The surface this binder covers is an almost entirely helical face of an Hpt domain-containing protein from Hyphomicrobiales, with a mixture of small, hydrophobic and charged residues. The binder is a 73-residue minibinder of three helices.

Target sequence: MNDVPEVSTAEVAGEETFQARMTELRRRFVERTRRDADLVRTFTSRLERGEPLAGDLLRDLARTAHGLSGAAGVFGFEAISEAAHRLERRVRRLDGDVGDPRPMLATLEAELEALWARADLV

Starting binder: SDDDDEIIRAMEKIIDYLSDDDDDDDDEKLESPMEEASNILKAVISEGNNGELVEFAERLLRALDRRLERRRR

Here is the predicted structure of the unmutated complex.
């Protein structure tokens, strides 16, 4: 006699599962930002040492800033998104613009530090 | 639900694409999977059943459109 129908808990479990997946996507984004920060800090260090900024490095930084701006905006981290966007604009104009990217780098680094401080809260 | 899984995978694909800092990828190879994921999210927005989900899908699509627009230069 196989016979007791299972009580439906699918509706509750479905909503919990969706929110858990969104939380995981956000966590992956935060982890990725630590790798992005390594590139940003490398760029800052080269500028502090007076080393020339090769076109390849500028292109890598612009691409990283663009991706970070987009992903941060998706997760609602508007300050990070805006800081990354400003950095991208500055870096893409360096060939025809004498602007200094260091304020934009400093701003983005500060916003990422704030993100990680919040992500470490229990 | 199977539909929720499909939506999450579409979101993951777009987030991974937006997070990728490697420009070795051929834009043409990436465009078809991004179109499919994009259509899934447009359907989510059109149904409007979950406001948080809709808002997230809208943010993803805006970010994707910005990325694709730049690469067409």
């Amino acid at each position: 006699m196989n016979d007791v129908p299972e009580v439906s808990t699918a509706e509750v479990a479905g909503e919990e599962t969706f929110q858990a997946r969104m939380t995981e996507l956000r966590r992956r984004f935060v982890e990725r930002t630590r790798r992005d920060a390594d590139l940003v800090r490398t760029f800052t260090s080269r500028l502090e040492r007076g080393e020339p900024l090769a076109g390849d490095l500028l292109r890598d930084l612009a691409r990283t800033a663009h991706g970070l701006s987009g992903a941060a905006g998706v997760f609602g981290f508007e300050a990070i998104s805006e800081a990354a966007h400003r950095l991208e604009r500055r870096v893409r104009r360096l060939d025809g613009d004498v602007g200094d990217p260091r304020p934009m780098l400093a701003t983005l680094e500060a916003e990422l530090e704030a993100l990680w401080a919040r992500a470490d809260l229990v | 639900s199977d539909d929720d899984d499909e939506i999450i995978r579409a979101m993951e694909k777009i987030i991974d694409y937006l997070s990728d800092d490697d420009d070795d990828d051929d834009d043409e190879k990436l465009e078809s999977p991004m179109e499919e994921a994009s259509n899934i999210l447009k359907a989510v927005i059109s149904e409007g059943n979950n406001g948080e989900l809709v808002e997230f899908a809208e943010r993803l699509l805006r970010a994707l459109d910005r990325r694709l627009e730049r690469r067409r230069r």

Every structure and outcome here comes from computer prediction, with nothing measured at the bench. Each round mutates the parent, the best design so far. Mutations are always in the binder, and the target's residues are marked as such.

Round 1. The starting design has no reliable placement on the target, so E12 in helix 1 and the loop residues D22 and N50 have no known partners. Would E12→P, D22→G and N50→D likely compromise the binder's hold?

Result: Yes, the predicted hold weakens. The variant also lacks a reliable placement. Proline may disrupt helix 1, but no contacts are available to explain the loss.

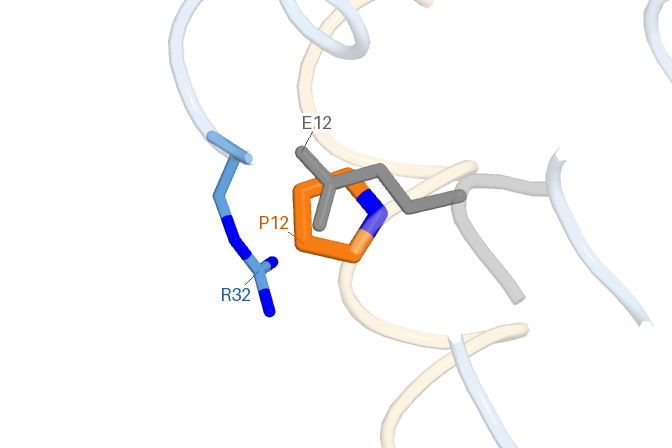
E12→P near target R32, with the old side chain gray, the new one orange and target residues blue, as in all the close-ups. Each close-up shows one of several predicted models, with close polar atoms joined by dashes; only those that persist from model to model count as bonds in the text.

Round 2. What's the verdict on S19→D in helix 1, D22→Q in the loop and R70→H in helix 3, where none of the old residues has an assignable contact?

Result: Neutral, with predicted binding about the same. The complex remains uncertain, so this says little about these positions.

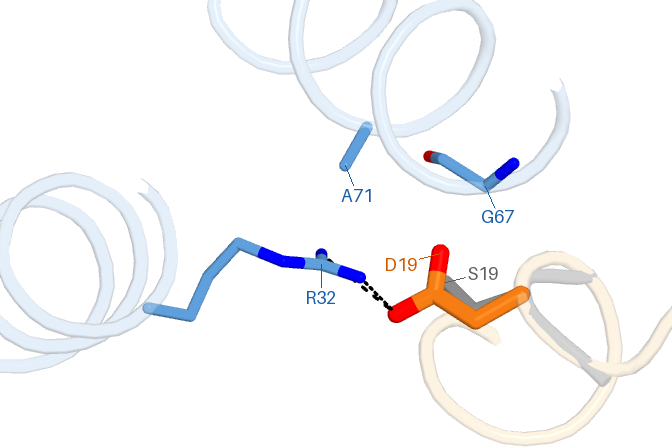
S19→D with target R32, G67 and A71.

Round 3. Do E12→R in helix 1 and E52→M in helix 3, replacing glutamates with no established partners, confer improved recognition of the target?

Result: No, predicted recognition worsens. Both mutations remove negative charge, which might matter beside the target's arginines, but without a dependable structure that is a guess.

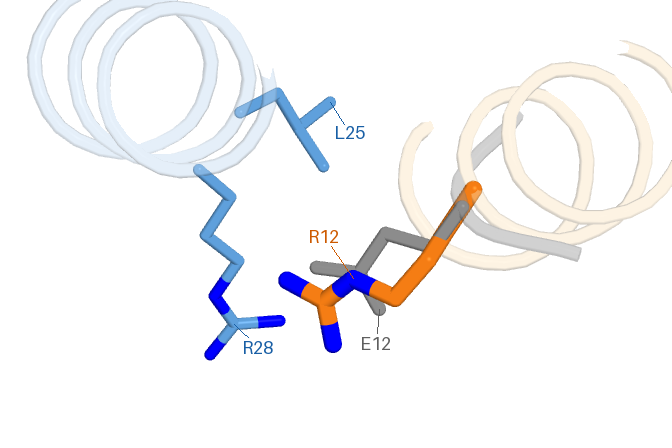
E12→R with target L25 and R28.

Round 4. D21 lies in the acidic loop after helix 1, also without a known partner. Would D21→G likely compromise the hold?

Result: Unlikely; the predicted hold tightens, and this variant becomes the parent. The binder now settles into a credible position, with G21 just grazing target R63, H66 and G67. Such light contact suggests an indirect benefit: glycine removes a charged side chain and allows backbone turns that may help the helices seat.

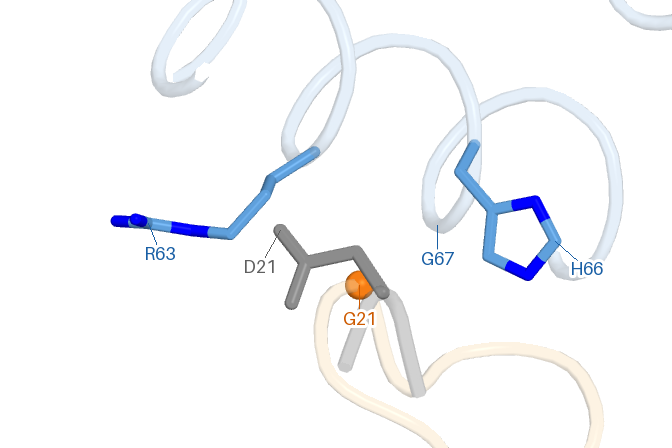
D21→G with target R63, H66 and G67.

Round 5. In helix 3, F56 rests against target M22 and V74, and L60 also meets that valine. What's the verdict on F56→L with L60→K?

Result: Unfavourable, with weaker predicted binding. The binder's position becomes uncertain again. Leucine fills less space than phenylalanine, and lysine brings charge to a hydrophobic contact, so either could be responsible.

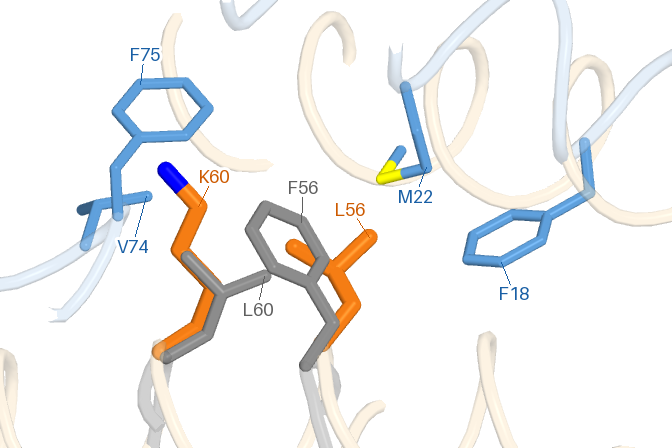
F56→L and L60→K with target F18, M22, V74 and F75.

Round 6. I15 in helix 1 leans on target V74. In helix 3, E52 hydrogen-bonds to target Q19 and R66 brushes target E78. Do I15→A, E52→Q and R66→M confer improved recognition?

Result: No, predicted recognition worsens greatly, and no reliable complex emerges. Alanine plausibly leaves a gap beside the target's valine, though the two lost charges may share the blame.

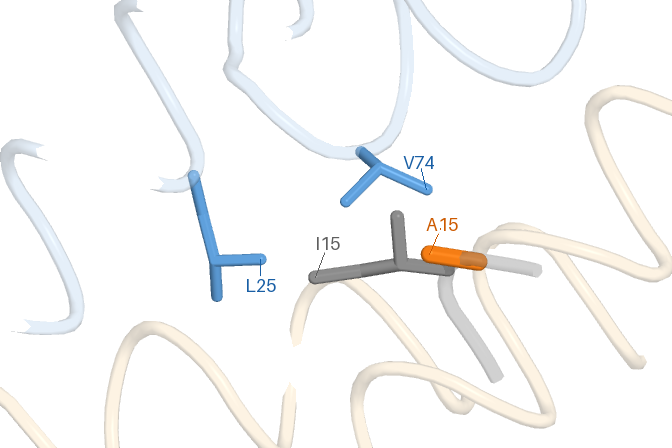
I15→A with target L25 and V74.

Round 7. Along helix 3, F56 touches target M22 and V74, while R67 and R70 lie against and hydrogen-bond to target H66 and H85, respectively. Would F56→W, R67→K and R70→N likely compromise the hold?

Result: Yes, the modelled hold loosens. W56 keeps the old contacts and adds target F18 and F75, but K67 and N70 only skim target H66. Binder I8 and E52 gain contact with target F18, while E12 loses its salt bridge to target R21, and I15 and L18 leave target V74 and G70, respectively. The larger ring may displace helix 1, or the lost arginine bonds may outweigh its extra contact.

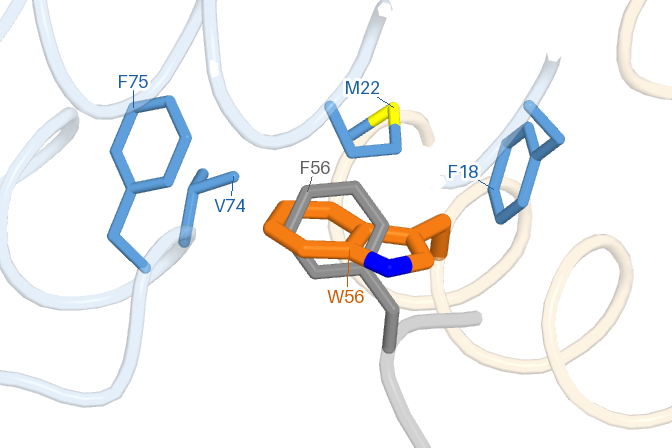
F56→W with target F18, M22, V74 and F75.

Round 8. D4 in helix 1 grazes target G14. R59 in helix 3 lies over target V74 and G76 and hydrogen-bonds to the valine's backbone, and R67 engages target H66. What's the verdict on D4→K, R59→E and R67→E?

Result: Strongly unfavourable, with far weaker predicted binding and no trustworthy placement. Glutamate cannot donate hydrogen bonds as arginine does, which makes positions 59 and 67 the likelier culprits among these charge reversals.

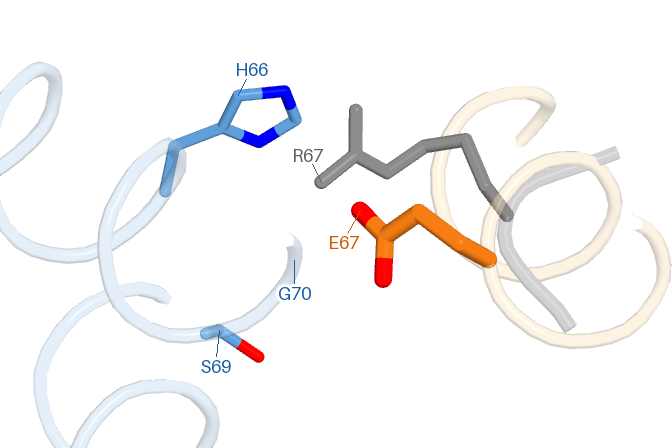
R67→E with target H66, S69 and G70.

Round 9. Loop residue D23 and R67 in helix 3 both hydrogen-bond to target H66, and the arginine also rests against it. Do D23→E and R67→L confer improved recognition?

Result: No, computed recognition falls sharply, and the binder no longer docks convincingly. Leucine's side chain cannot hydrogen-bond and the longer acid may be misaligned, so the histidine could be losing both partners.

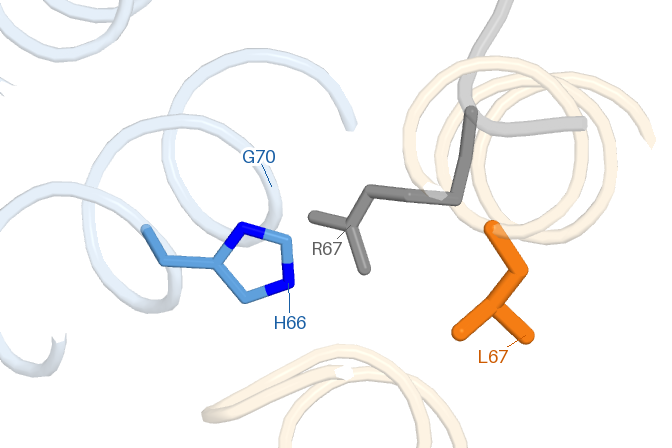
R67→L with target H66 and G70.

Round 10. S19 in helix 1 lightly touches target R32, G67 and A71, and loop residue D22 forms a salt bridge with target R63. Would S19→D and D22→E likely compromise the hold?

Result: Yes, a weaker hold is predicted, and the placement becomes doubtful. Aspartate may fit poorly beside the target's small glycine and alanine, or glutamate may strain the loop. S19→D was part of neutral round 2, but that parent had no clear interface to lose.

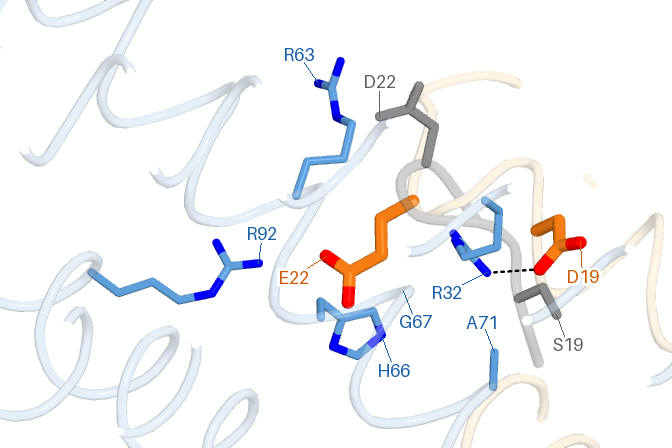
S19→D and D22→E with target R32, R63, H66, G67 and A71.

Round 11. Loop residue D20 skims target H66 and G67, while R70 in helix 3 lies against and hydrogen-bonds to target H85. What's the verdict on D20→S with R70→H?

Result: Neutral. Predicted binding hardly changes, and the parent stays. S20 grazes target R32, and H70 finds no lasting partner. Binder M11, I15 and L18 also lose their respective contacts with target F18, V74 and G70. The contacts do not explain why this costs so little, but R70 appears replaceable.

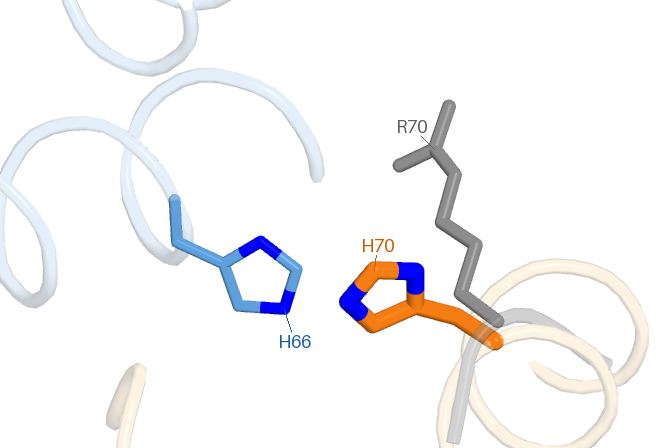
R70→H with target H66.

Round 12. D5, near the start of helix 1, makes no persistent contact with the target. Does D5→E confer improved recognition?

Result: No; predicted recognition is essentially unaffected. E5 keeps the charge and likewise stays clear of the target, which probably explains the tie.

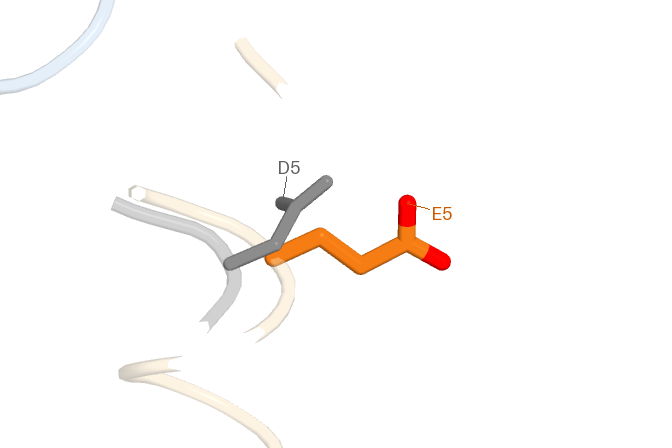
D5→E, with no target residue close enough to draw.

Round 13. N49, in the loop before helix 3, has no regular partner on the target. Would N49→M likely compromise the hold?

Result: Unlikely; the predicted hold stays about the same. M49 finds no partner either, and a hydrophobic side chain presumably adds little with nothing to cover.

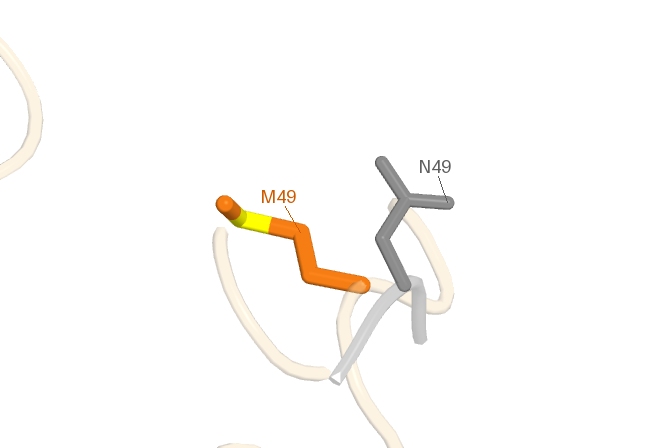
N49→M, with no target residue in range.

Round 14. In helix 3, L53 sits against target F18, while A63 makes no consistent contact. What's the verdict on L53→M with A63→L?

Result: Strongly favourable. Predicted binding improves greatly, and this variant becomes the parent. M53 stays on target F18, and L63 now reaches target G73 and V74. Binder S19 also settles against target A71, while L18 leaves target G70. Leucine probably fills space that alanine left empty, over a glycine with no side chain in the way, although neither mutation is tested alone.

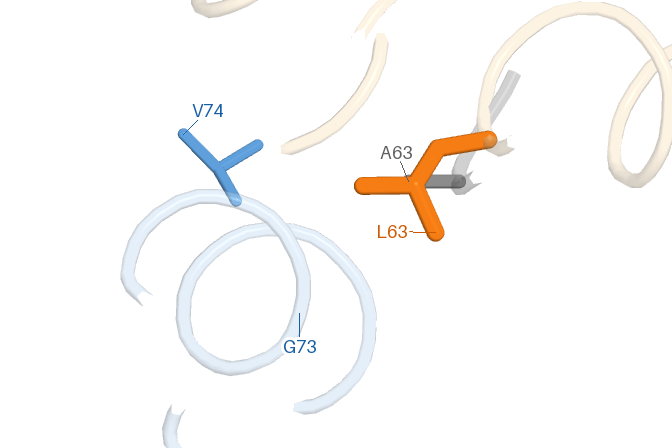
A63→L with target G73 and V74.

Round 15. Loop residue D23 rests on and hydrogen-bonds to target H66, whereas S32 in helix 2 and D65 in helix 3 have no stable target partners. Do D23→I, S32→A and D65→K confer improved recognition?

Result: Yes, predicted recognition improves, and all three pass into the new parent. I23 only brushes target H66, and A32 and K65 remain off the interface. However, binder D25 takes over the hydrogen bond to the histidine, and R66 gains a salt bridge to target E78 and a hydrogen bond to target S81. D22 lies less closely against target R63. The gain seems indirect and cannot be assigned to one mutation. It also suggests that R67→L was the more damaging change in round 9.

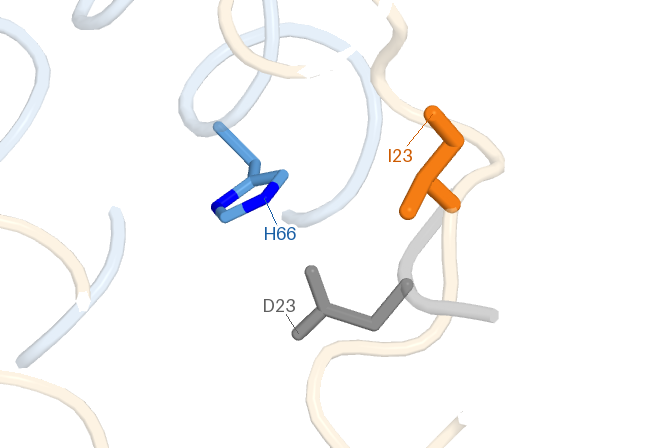
D23→I with target H66.

Round 16. Among the loop residues, D22 forms a salt bridge with target R63, and N50 has no lasting contact. Would D22→N and N50→T likely compromise the hold?

Result: Unlikely; the modelled hold is about the same, and the parent is kept. N22 merely grazes the arginine, T50 stays clear, and binder E52 comes near the like-charged target E15. The salt bridge appears to be worth little, as is common for exposed ion pairs.

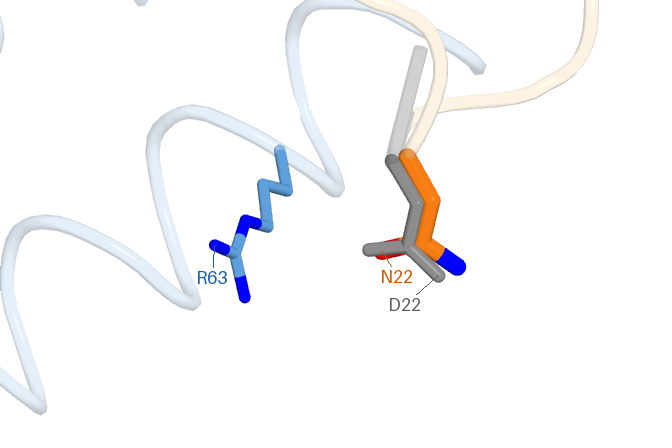
D22→N with target R63.

Round 17. In helix 3, M53 contacts target F18, and R67 both lies against and hydrogen-bonds to target H66. What's the verdict on M53→V with R67→Q?

Result: Unfavourable, with weaker predicted binding. V53 still meets target F18, and Q67 keeps a hydrogen bond to target H66 but no longer lies against it. Binder D25 loses its bond to that histidine, while I23 moves onto target H66 and R92. Arginine's long, flat side chain may matter beyond its hydrogen bond, though valine, a poorer helix former, could contribute to the loss.

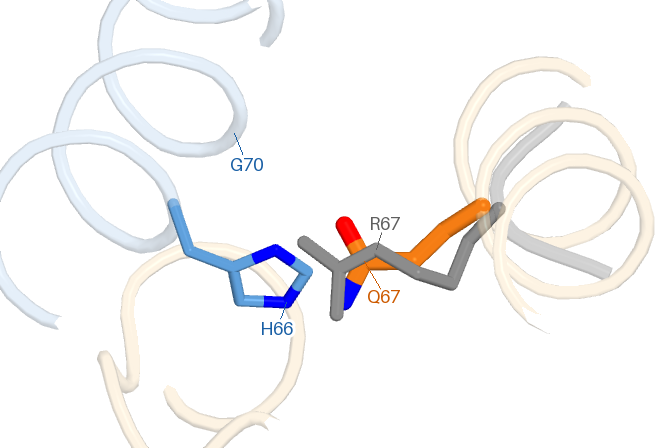
R67→Q with target H66 and G70.

The best design overall comes from round 15 and carries D21→G, D23→I, S32→A, L53→M, A63→L and D65→K. It has a confidently modelled interface and is predicted to bind far better than the start.

Final binder: SDDDDEIIRAMEKIIDYLSDGDIDDDDEKLEAPMEEASNILKAVISEGNNGEMVEFAERLLRLLKRRLERRRR

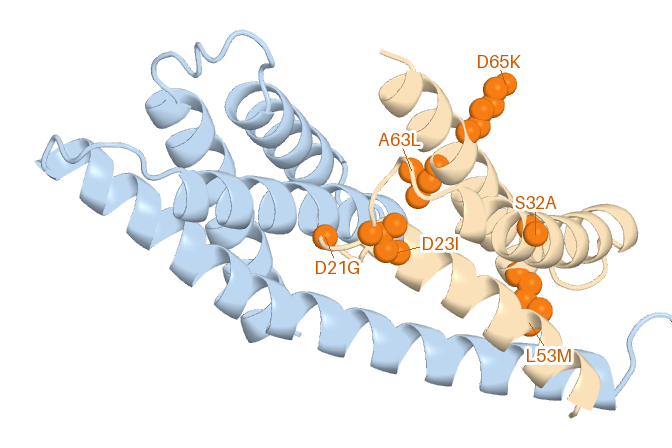
The whole final complex, with the target pale blue, the binder pale orange and the side chains that differ from the start as orange spheres.

What does this target want from a binder? The predictions favor a hydrophobic cluster around target V74, supplied by binder I15, L18, F56, L60 and L63. F56 also covers target M22, L63 covers target G73, and M11 and M53 meet target F18. Leucine at 63 accompanies the largest gain, while variants with a smaller or larger residue at 56 both fare worse.

Around that core, they favor arginine at binder 59, bonded to the backbone of target V74, and at 67, against target H66. Every variant replacing R67 is predicted to bind less well, though each carries other mutations too. Glycine at 21 is the only gain traced to a single mutation. Binder E12, D25, E52 and R66 add polar links to target R21, H66, Q19 and the E78/S81/E82 patch, respectively, while D22 and R70 seem more negotiable.

The predictions argue against shrinking or charging the hydrophobic cluster, placing acids at binder 59 and 67, and possibly putting aspartate at 19. The substitutions at 5 and 49, away from the target, offer no expected gain.